The target was a bacterial ferredoxin-NADP reductase.

Target sequence: MYKVLNKETVAPQVDALIVDAPYIASHAKAGNFIVLRIHEKGERIPLTIADSDLVKGTITLLFQKIGKTTEELGTLKKGDTIRDIAGPLGHDTPVKKYGHAVLVGGGIGSATLFPILKALKDRKNKVTVILGARNKGLLVWQDRFAEYADETILITDDGSSGKKGLVTEALKEVADSSKIDVVLAVGPIRMMQAVAELTRPSAIKTYVSLNPVMVEGTGMCGACRVSIAGKTKFACIDGPEFDAHDVDFEEIAHRLNFYKDEETESIEIFKKKKCKGKCKSKSKMKN

Starting minibinder sequence: MSRREREKEILEEIYDELFTIFFALLRFYPHEVEDEEVSEELREILIHLEEILSRLKRFIRERFR

Computed backbone of the complex, before any changes:
């Protein structure tokens, strides 16, 4: 049993849980994830470890409420418990002294980058962080990133914060004005694909984290298969981080569209059960 | 409880036990294994366990739903 010590809303549909997990907190490395099960009959879902505190024995889990289990996770409050948390899992991010590292985060994918930022700074790298979202309200932890990064660039589709545009436009400007030794990108599949394509001609070492590919709400097994340089790999076993230029992003995008349909159905069933007896003819969900 | 319900519960319990073993190995690998031959053998074992878990989960879903 793992106790929830605090919960906050970080952005619309994005919550942070601080969880009492001393073993995981003391062993977690940048890039690691956990798998949790809220209750005995709950499904297991993977979440990145967005932060850890060795002294307090806590881990911070950020998640977007887009599936049945993440919706249920968002109903937990201080004093509630999570039945099982397995971790830390996954290969560690290869943190070393590269020189100039650029981190590109989109939406909830920024959660994976925060411990990586701290680890890269500890290794004396110069770190530029590019954070993207549709609008200002959907930026995640921009002030936290700015505390550690040498430079933080905010990009919004609508220009409501920082610069209007795409994260790849900001990345290109950084590449044109300075040397980039490594790029790490985590976010929507099409964003990571665009970063990979931008860095390919110059052969800039580029990693992506496929934590977002680990399907939330449908369970872990069978869903983490990815094609890497023409070979089948498993994000939970071989990853979560991979060379971005080797990833088959089209295969991943197609698979995620399939799972989105199943997640929508599971959410409708969950909300009907939650509203049983109260929400018969009035409960509607809009996409 | 019906025979069908009991069968489902037994299979779900077996799935849970296998998943516990899978996570124990997954946590051990890659963090605590430095020997390359041991590491490669554990990776192959983990892939086979993942395939077994995937197959069992699919069977339970299709057979009982």
């Amino acid at each position: 049993m793992y106790k929830v010590l605090n919960k906050e809303t970080v952005a619309p549909q994005v919550d942070a849980l601080i969880v009492d997990a001393p073993y995981i907190a003391s062993h977690a490395k940048a890039g690691n994830f956990i798998v949790l099960r809220i209750h005995e009959k709950g499904e297991r879902i993977p979440l990145t470890i967005a932060d850890s505190d060795l002294v307090k024995g806590t881990i911070t889990l950020l998640f977007q409420k887009i599936g049945k289990t993440t919706e249920e996770l968002g109903t937990l409050k201080k004093g509630d418990t999570i039945r099982d948390i397995a971790g830390p899992l996954g290969h560690d991010t290869p943190v070393k002294k590269y020189g100039h590292a650029v981190l590109v985060g989109g939406g909830i994918g920024s959660a994976t980058l925060f411990p990586i930022l701290k680890a890269l700074k500890d290794r004396k790298n110069k770190v530029t962080v590019i954070l993207g979202a549709r609008n200002k309200g959907l930026l995640v932890w921009q002030d936290r990133f700015a505390e550690y990064a040498d430079e933080t660039i905010l990009i919004t589709d609508d220009g409501s914060s920082g610069k209007k545009g795409l994260v790849t436009e900001a990345l290109k400007e950084v590449a044109d004005s300075s040397k980039i030794d490594v790029v790490l990108a985590v976010g929507p599949i099409r964003m990571m694909q665009a970063v990979a394509e931008l860095t390919r001609p110059s052969a800039i070492k580029t990693y992506v984290s496929l934590n977002p590919v680990m399907v939330e709400g449908t369970g872990m097994c069978g869903a983490c298969r990815v094609s890497i340089a023409g070979k089948t790999k498993f994000a939970c076993i071989d990853g979560p981080e991979f060379d971005a230029h080797d990833v088959d992003f089209e295969e991943i995008a197609h698979r995620l569209n399939f799972y989105k349909d199943e997640e929508t159905e599971s959410i409708e069933i969950f909300k009907k059960k939650k509203c049983k007896g109260k929400c018969k003819s009035k409960s509607k969900m809009k996409n | 409880m019906s025979r069908r319900e009991r069968e489902k519960e037994i299979l779900e319990e077996i799935y849970d036990e296998l998943f516990t073993i899978f996570f124990a190995l997954l946590r051990f690998y890659p963090h605590e294994v430095e020997d390359e031959e041991v590491s490669e053998e554990l990776r192959e074992i983990l892939i086979h366990l993942e395939e077994i878990l995937s197959r069992l989960k699919r069977f339970i879903r299709e057979r009982f739903r």

All structures and binding outcomes described here were computed predictions, not measurements.

The first step mutated binder proline 30 to lysine, and the prediction classed it as affinity-reducing. In helix 1, the proline had rested against the target's Gly90 and His91. Lysine lay along target residues Pro88 to Gly90, hydrogen-bonded to the Gly90 backbone and formed a salt bridge with Asp92. However, it left His91, and binder Arg27 lost contact with target Gly87. These losses may have outweighed the new bonds, and the starting design remained the baseline.

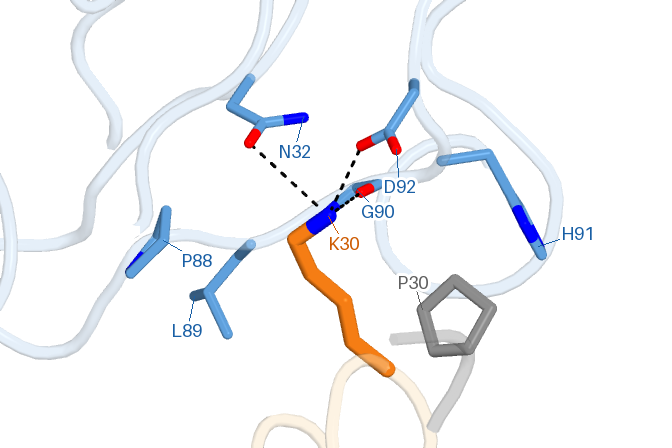
Binder proline 30 to lysine near target Gly90, His91 and Asp92, with the old side chain gray, the new one orange and target residues blue. Dashes in these pictures mark polar contacts in a single prediction; the text goes by what most predictions agree on, which may be fewer bonds.

For the binder in complex with the target, leucine 26 to alanine was a predicted affinity-reducing change. This helix 1 leucine had packed against target Leu89 and Ile237, whereas alanine only grazed Leu89. A methyl group was probably too small to bridge these hydrophobic side chains, and the mutation was dropped.

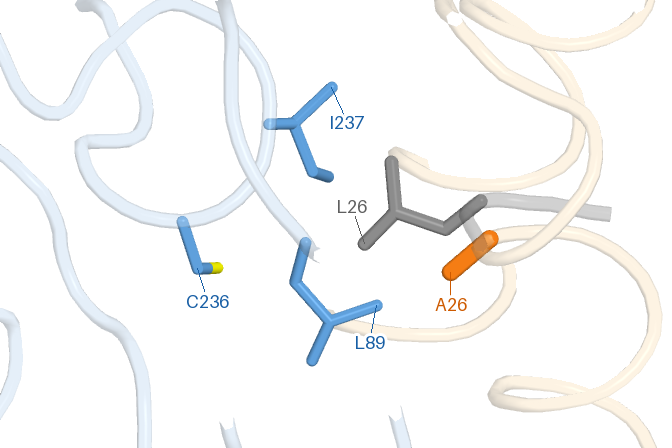
Binder leucine 26 to alanine, with target Leu89, Cys236 and Ile237.

Against the target, the phenylalanine 23 to tyrosine variant was predicted to perform on par with the baseline. The new helix 1 side chain still met target Ala86 and Leu89 and added a hydrogen bond to the Gly87 backbone, but gave up Val35 and Arg44. The polar gain seemed to offset the lost packing, and phenylalanine stayed.

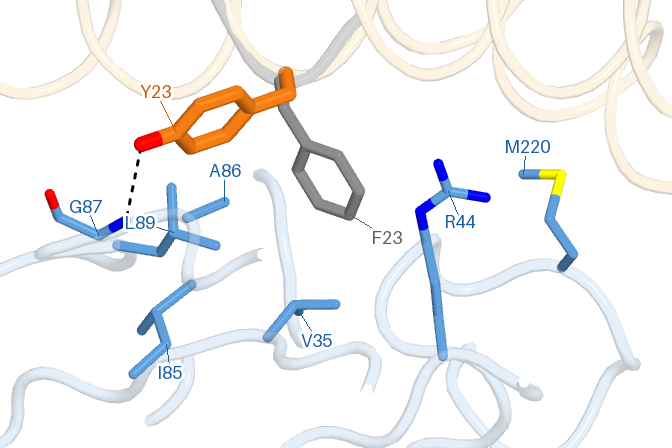
Binder phenylalanine 23 to tyrosine, among target Val35, Arg44, Ala86, Gly87 and Leu89.

The binder with aspartate 16 to asparagine matched the baseline in predicted binding. From helix 1, aspartate had formed salt bridges with target Arg37 and Arg44, while the neutral amide only hydrogen-bonded to Arg44. A charge therefore appeared dispensable at this position. The baseline did not change.

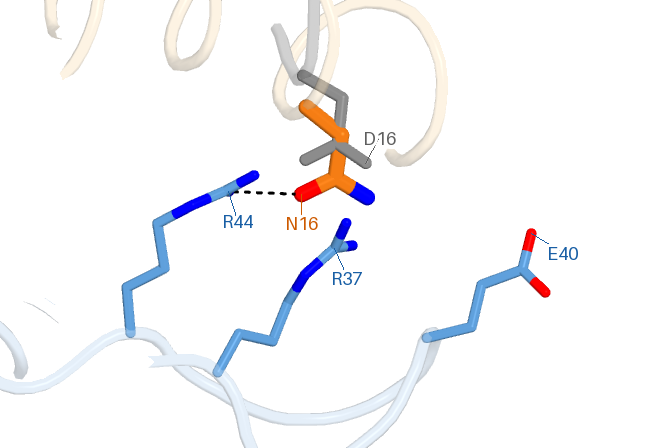
Binder aspartate 16 to asparagine, near target Arg37, Glu40 and Arg44.

For phenylalanine 19 to glutamate, the call was that predicted binding went up. The helix 1 phenylalanine had lain against target Arg44. Glutamate preserved that packing and added a salt bridge, and the neighbouring binder Thr20 gained a hydrogen bond to the same arginine. A carboxylate plausibly suited this positive partner better than an aromatic ring did. Glu19 was carried forward.

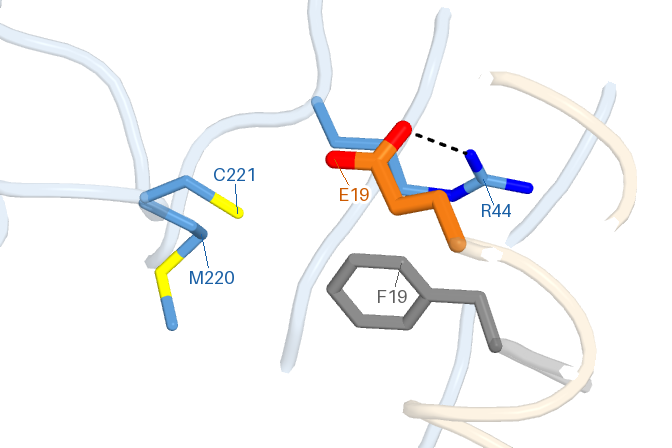
Binder phenylalanine 19 to glutamate, with target Arg44, Met220 and Cys221.

The next step was arginine 27 to tyrosine, in helix 1. Relative to the new baseline, predicted affinity was lowered. Both side chains hydrogen-bonded to the target's Tyr23 and touched its Gly87 and Leu89, and tyrosine also packed against Tyr23. Nearby, binder Pro30 lost target His91, and binder His31 switched its hydrogen bond from the target's Gly90 backbone to that of Pro88. The cost may have come from these neighbours, and arginine was retained.

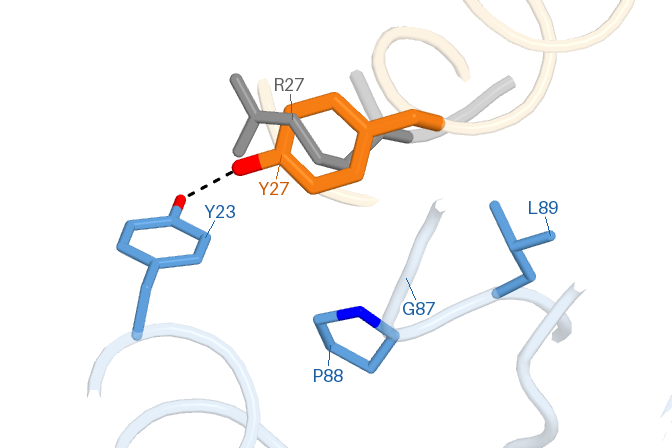
Binder arginine 27 to tyrosine, beside target Tyr23, Gly87, Pro88 and Leu89.

A double mutant, leucine 26 to methionine with leucine 46 to isoleucine, was classed by the prediction as affinity-reducing. Methionine kept target Cys236 but lost Leu89 and Ile237, while position 46, in helix 2, still reached Ile237. Binder Tyr29, Glu50 and Leu53 also lost contacts, with target Ile237, Gly222 and Cys221 respectively. The lost packing at position 26 echoed the alanine result, although neither mutation could be blamed alone. Both were discarded.

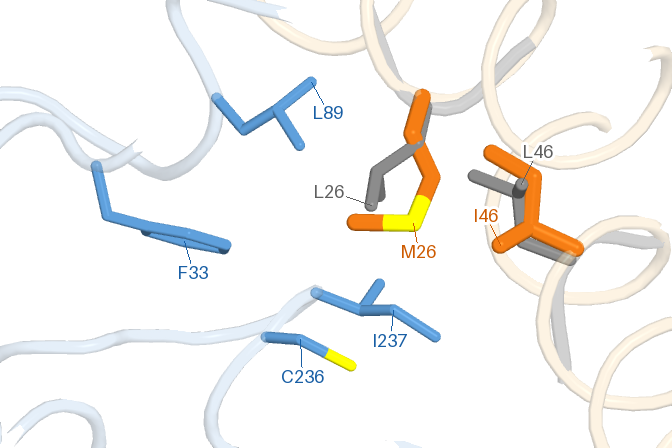
Binder leucine 26 to methionine and leucine 46 to isoleucine, with target Leu89, Cys236 and Ile237.

In the modelled complex, phenylalanine 23 to leucine together with isoleucine 47 to valine was an affinity-enhancing change. Leucine held on to target Val35, Arg44 and Ala86 but no longer reached Leu89 or Met220. In helix 2, valine met target Phe234 as isoleucine had. Binder Arg27 gained packing against target Tyr23, while binder Lys57 lost a salt bridge to target Glu43. The contacts did not clearly explain the gain or assign it to either mutation. Both entered the baseline.

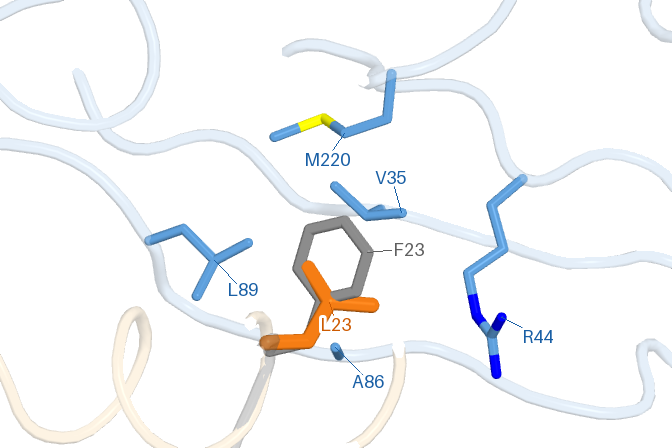
Binder phenylalanine 23 to leucine, among target Val35, Arg44, Ala86, Leu89 and Met220.

Against the target, the lysine 57 to methionine variant was predicted to perform far worse than the baseline. This helix 2 lysine had hydrogen-bonded to the backbone of target Thr218. With methionine the binder shifted position, leaving the new side chain only brushing target Tyr23 and Leu89. Binder Glu50 and Leu53 also let go of target Gly222 and Cys221. Lysine's charged tip may have helped hold the helix in place, and lysine was kept.

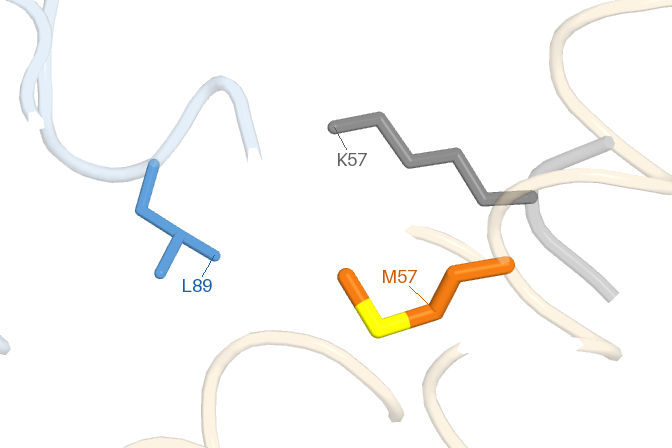
Binder lysine 57 to methionine near target Leu89, with the old binder laid onto the new pose.

The binder with glutamate 50 to leucine was computed to match the baseline. In helix 2, glutamate had touched target Phe234 and hydrogen-bonded to the Gly222 backbone. Leucine lost that bond but spread across Cys221, Phe234 and Ile237, apparently an even trade. The mutation was not adopted.

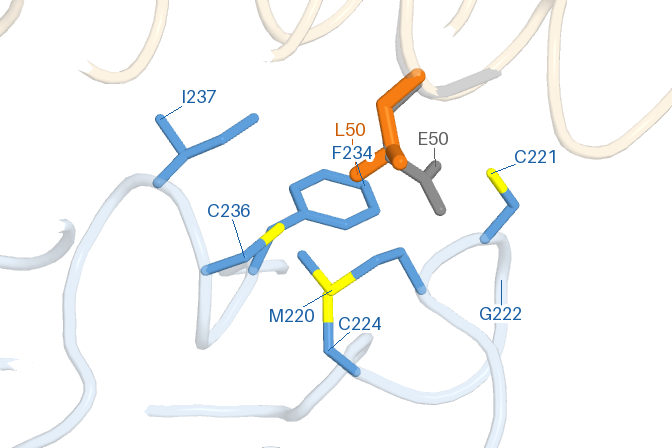
Binder glutamate 50 to leucine, with target Cys221, Gly222, Phe234 and Ile237.

The call for lysine 57 to arginine was that predicted binding stayed flat. Arginine exchanged the hydrogen bond to target Thr218 for packing against that residue and a salt bridge with target Glu43. Set beside the methionine result, this suggested that either long, positive side chain could serve. Lysine remained in the baseline.

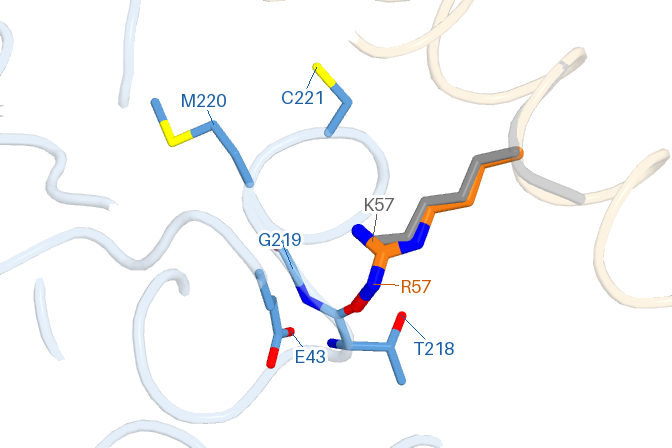
Binder lysine 57 to arginine, near target Glu43 and Thr218.

Another step mutated glutamate 50 to lysine. Relative to the baseline, predicted affinity was neither raised nor lowered. The hydrogen bond to the target backbone moved from Gly222 to Met220, and lysine lay against target Cys221, Phe234, Cys236 and Ile237. Negative, neutral and positive residues had all fared alike, so charge seemed unimportant here. Glutamate stayed.

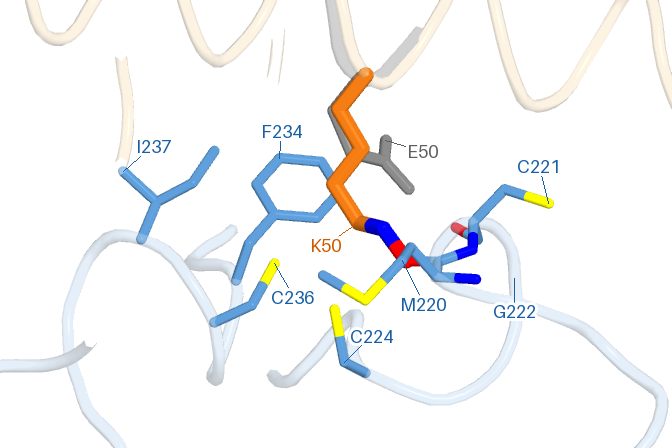
Binder glutamate 50 to lysine, with target Met220, Cys221, Gly222, Phe234 and Ile237.

The proline 30 to histidine mutant was classed as affinity-enhancing in the prediction. In this baseline, proline had touched only target His91. Histidine kept that contact, packed against target Gly90 and hydrogen-bonded to the backbones of Gly90 and Ile237. Binder His31 also settled against target Pro88, and binder Lys57 regained its salt bridge with target Glu43. Unlike the earlier lysine at position 30, histidine added bonds without leaving His91, which may explain the difference. It was carried forward.

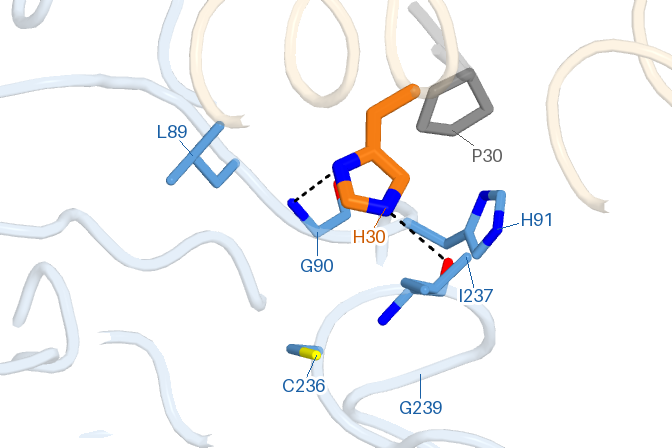
Binder proline 30 to histidine, beside target Gly90, His91 and Ile237.

For the binder in complex with the target, aspartate 16 to threonine with serine 54 to valine was a predicted affinity-neutral change. Threonine replaced the salt bridges to target Arg37 and Arg44 with a hydrogen bond from its own backbone to Arg44. In helix 2, valine packed against target Cys221, which serine had scarcely reached. The effects may have been small or may have cancelled, and neither mutation was kept.

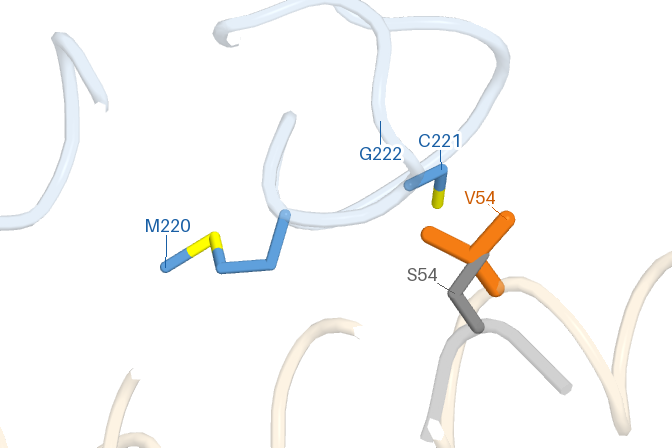
Binder serine 54 to valine, with target Met220, Cys221 and Gly222.

The best design combined phenylalanine 19 to glutamate, phenylalanine 23 to leucine, proline 30 to histidine and isoleucine 47 to valine. It was predicted to bind far better than the starting design, and its interface was modelled with confidence.

Final sequence: MSRREREKEILEEIYDELETIFLALLRFYHHEVEDEEVSEELREILVHLEEILSRLKRFIRERFR

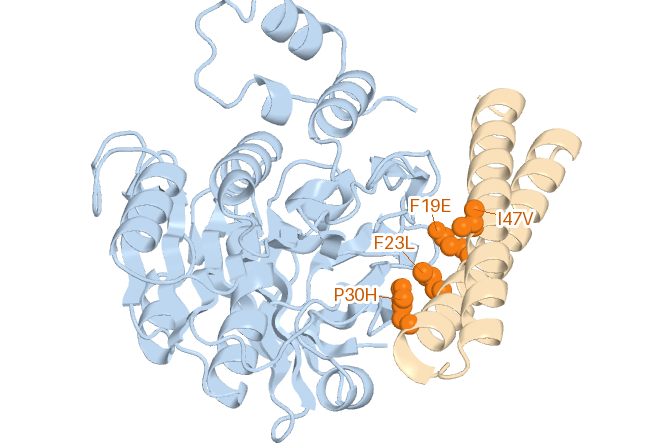
The whole final complex, with the target pale blue, the binder pale orange and the side chains that differ from the start as orange spheres.

Overall, the predictions favored a binder whose first helix offered a hydrophobic middle between polar groups. At one end, acidic Glu19 engaged target Arg44 alongside binder Thr20 and Asp16, although a neutral polar residue sufficed at 16. In the middle, binder Leu23, favored in combination with Val47, covered target Val35 and Ala86, while binder Leu26 spanned target Leu89 and Ile237. Further along, binder His30 and His31 supplied rings that could both pack against the target's Pro88 to His91 loop and hydrogen-bond to its backbone.

On the second helix, the favored design placed hydrophobic Leu46 and Val47 against target Ile237 and Phe234, paired its Arg43 with target Asp238, and kept a long, positive side chain at 57. Binder position 50 tolerated varied chemistry. The predictions argued against alanine at binder position 26, methionine there combined with isoleucine at 46, tyrosine at 27, lysine at 30 and, most strongly, uncharged methionine at 57.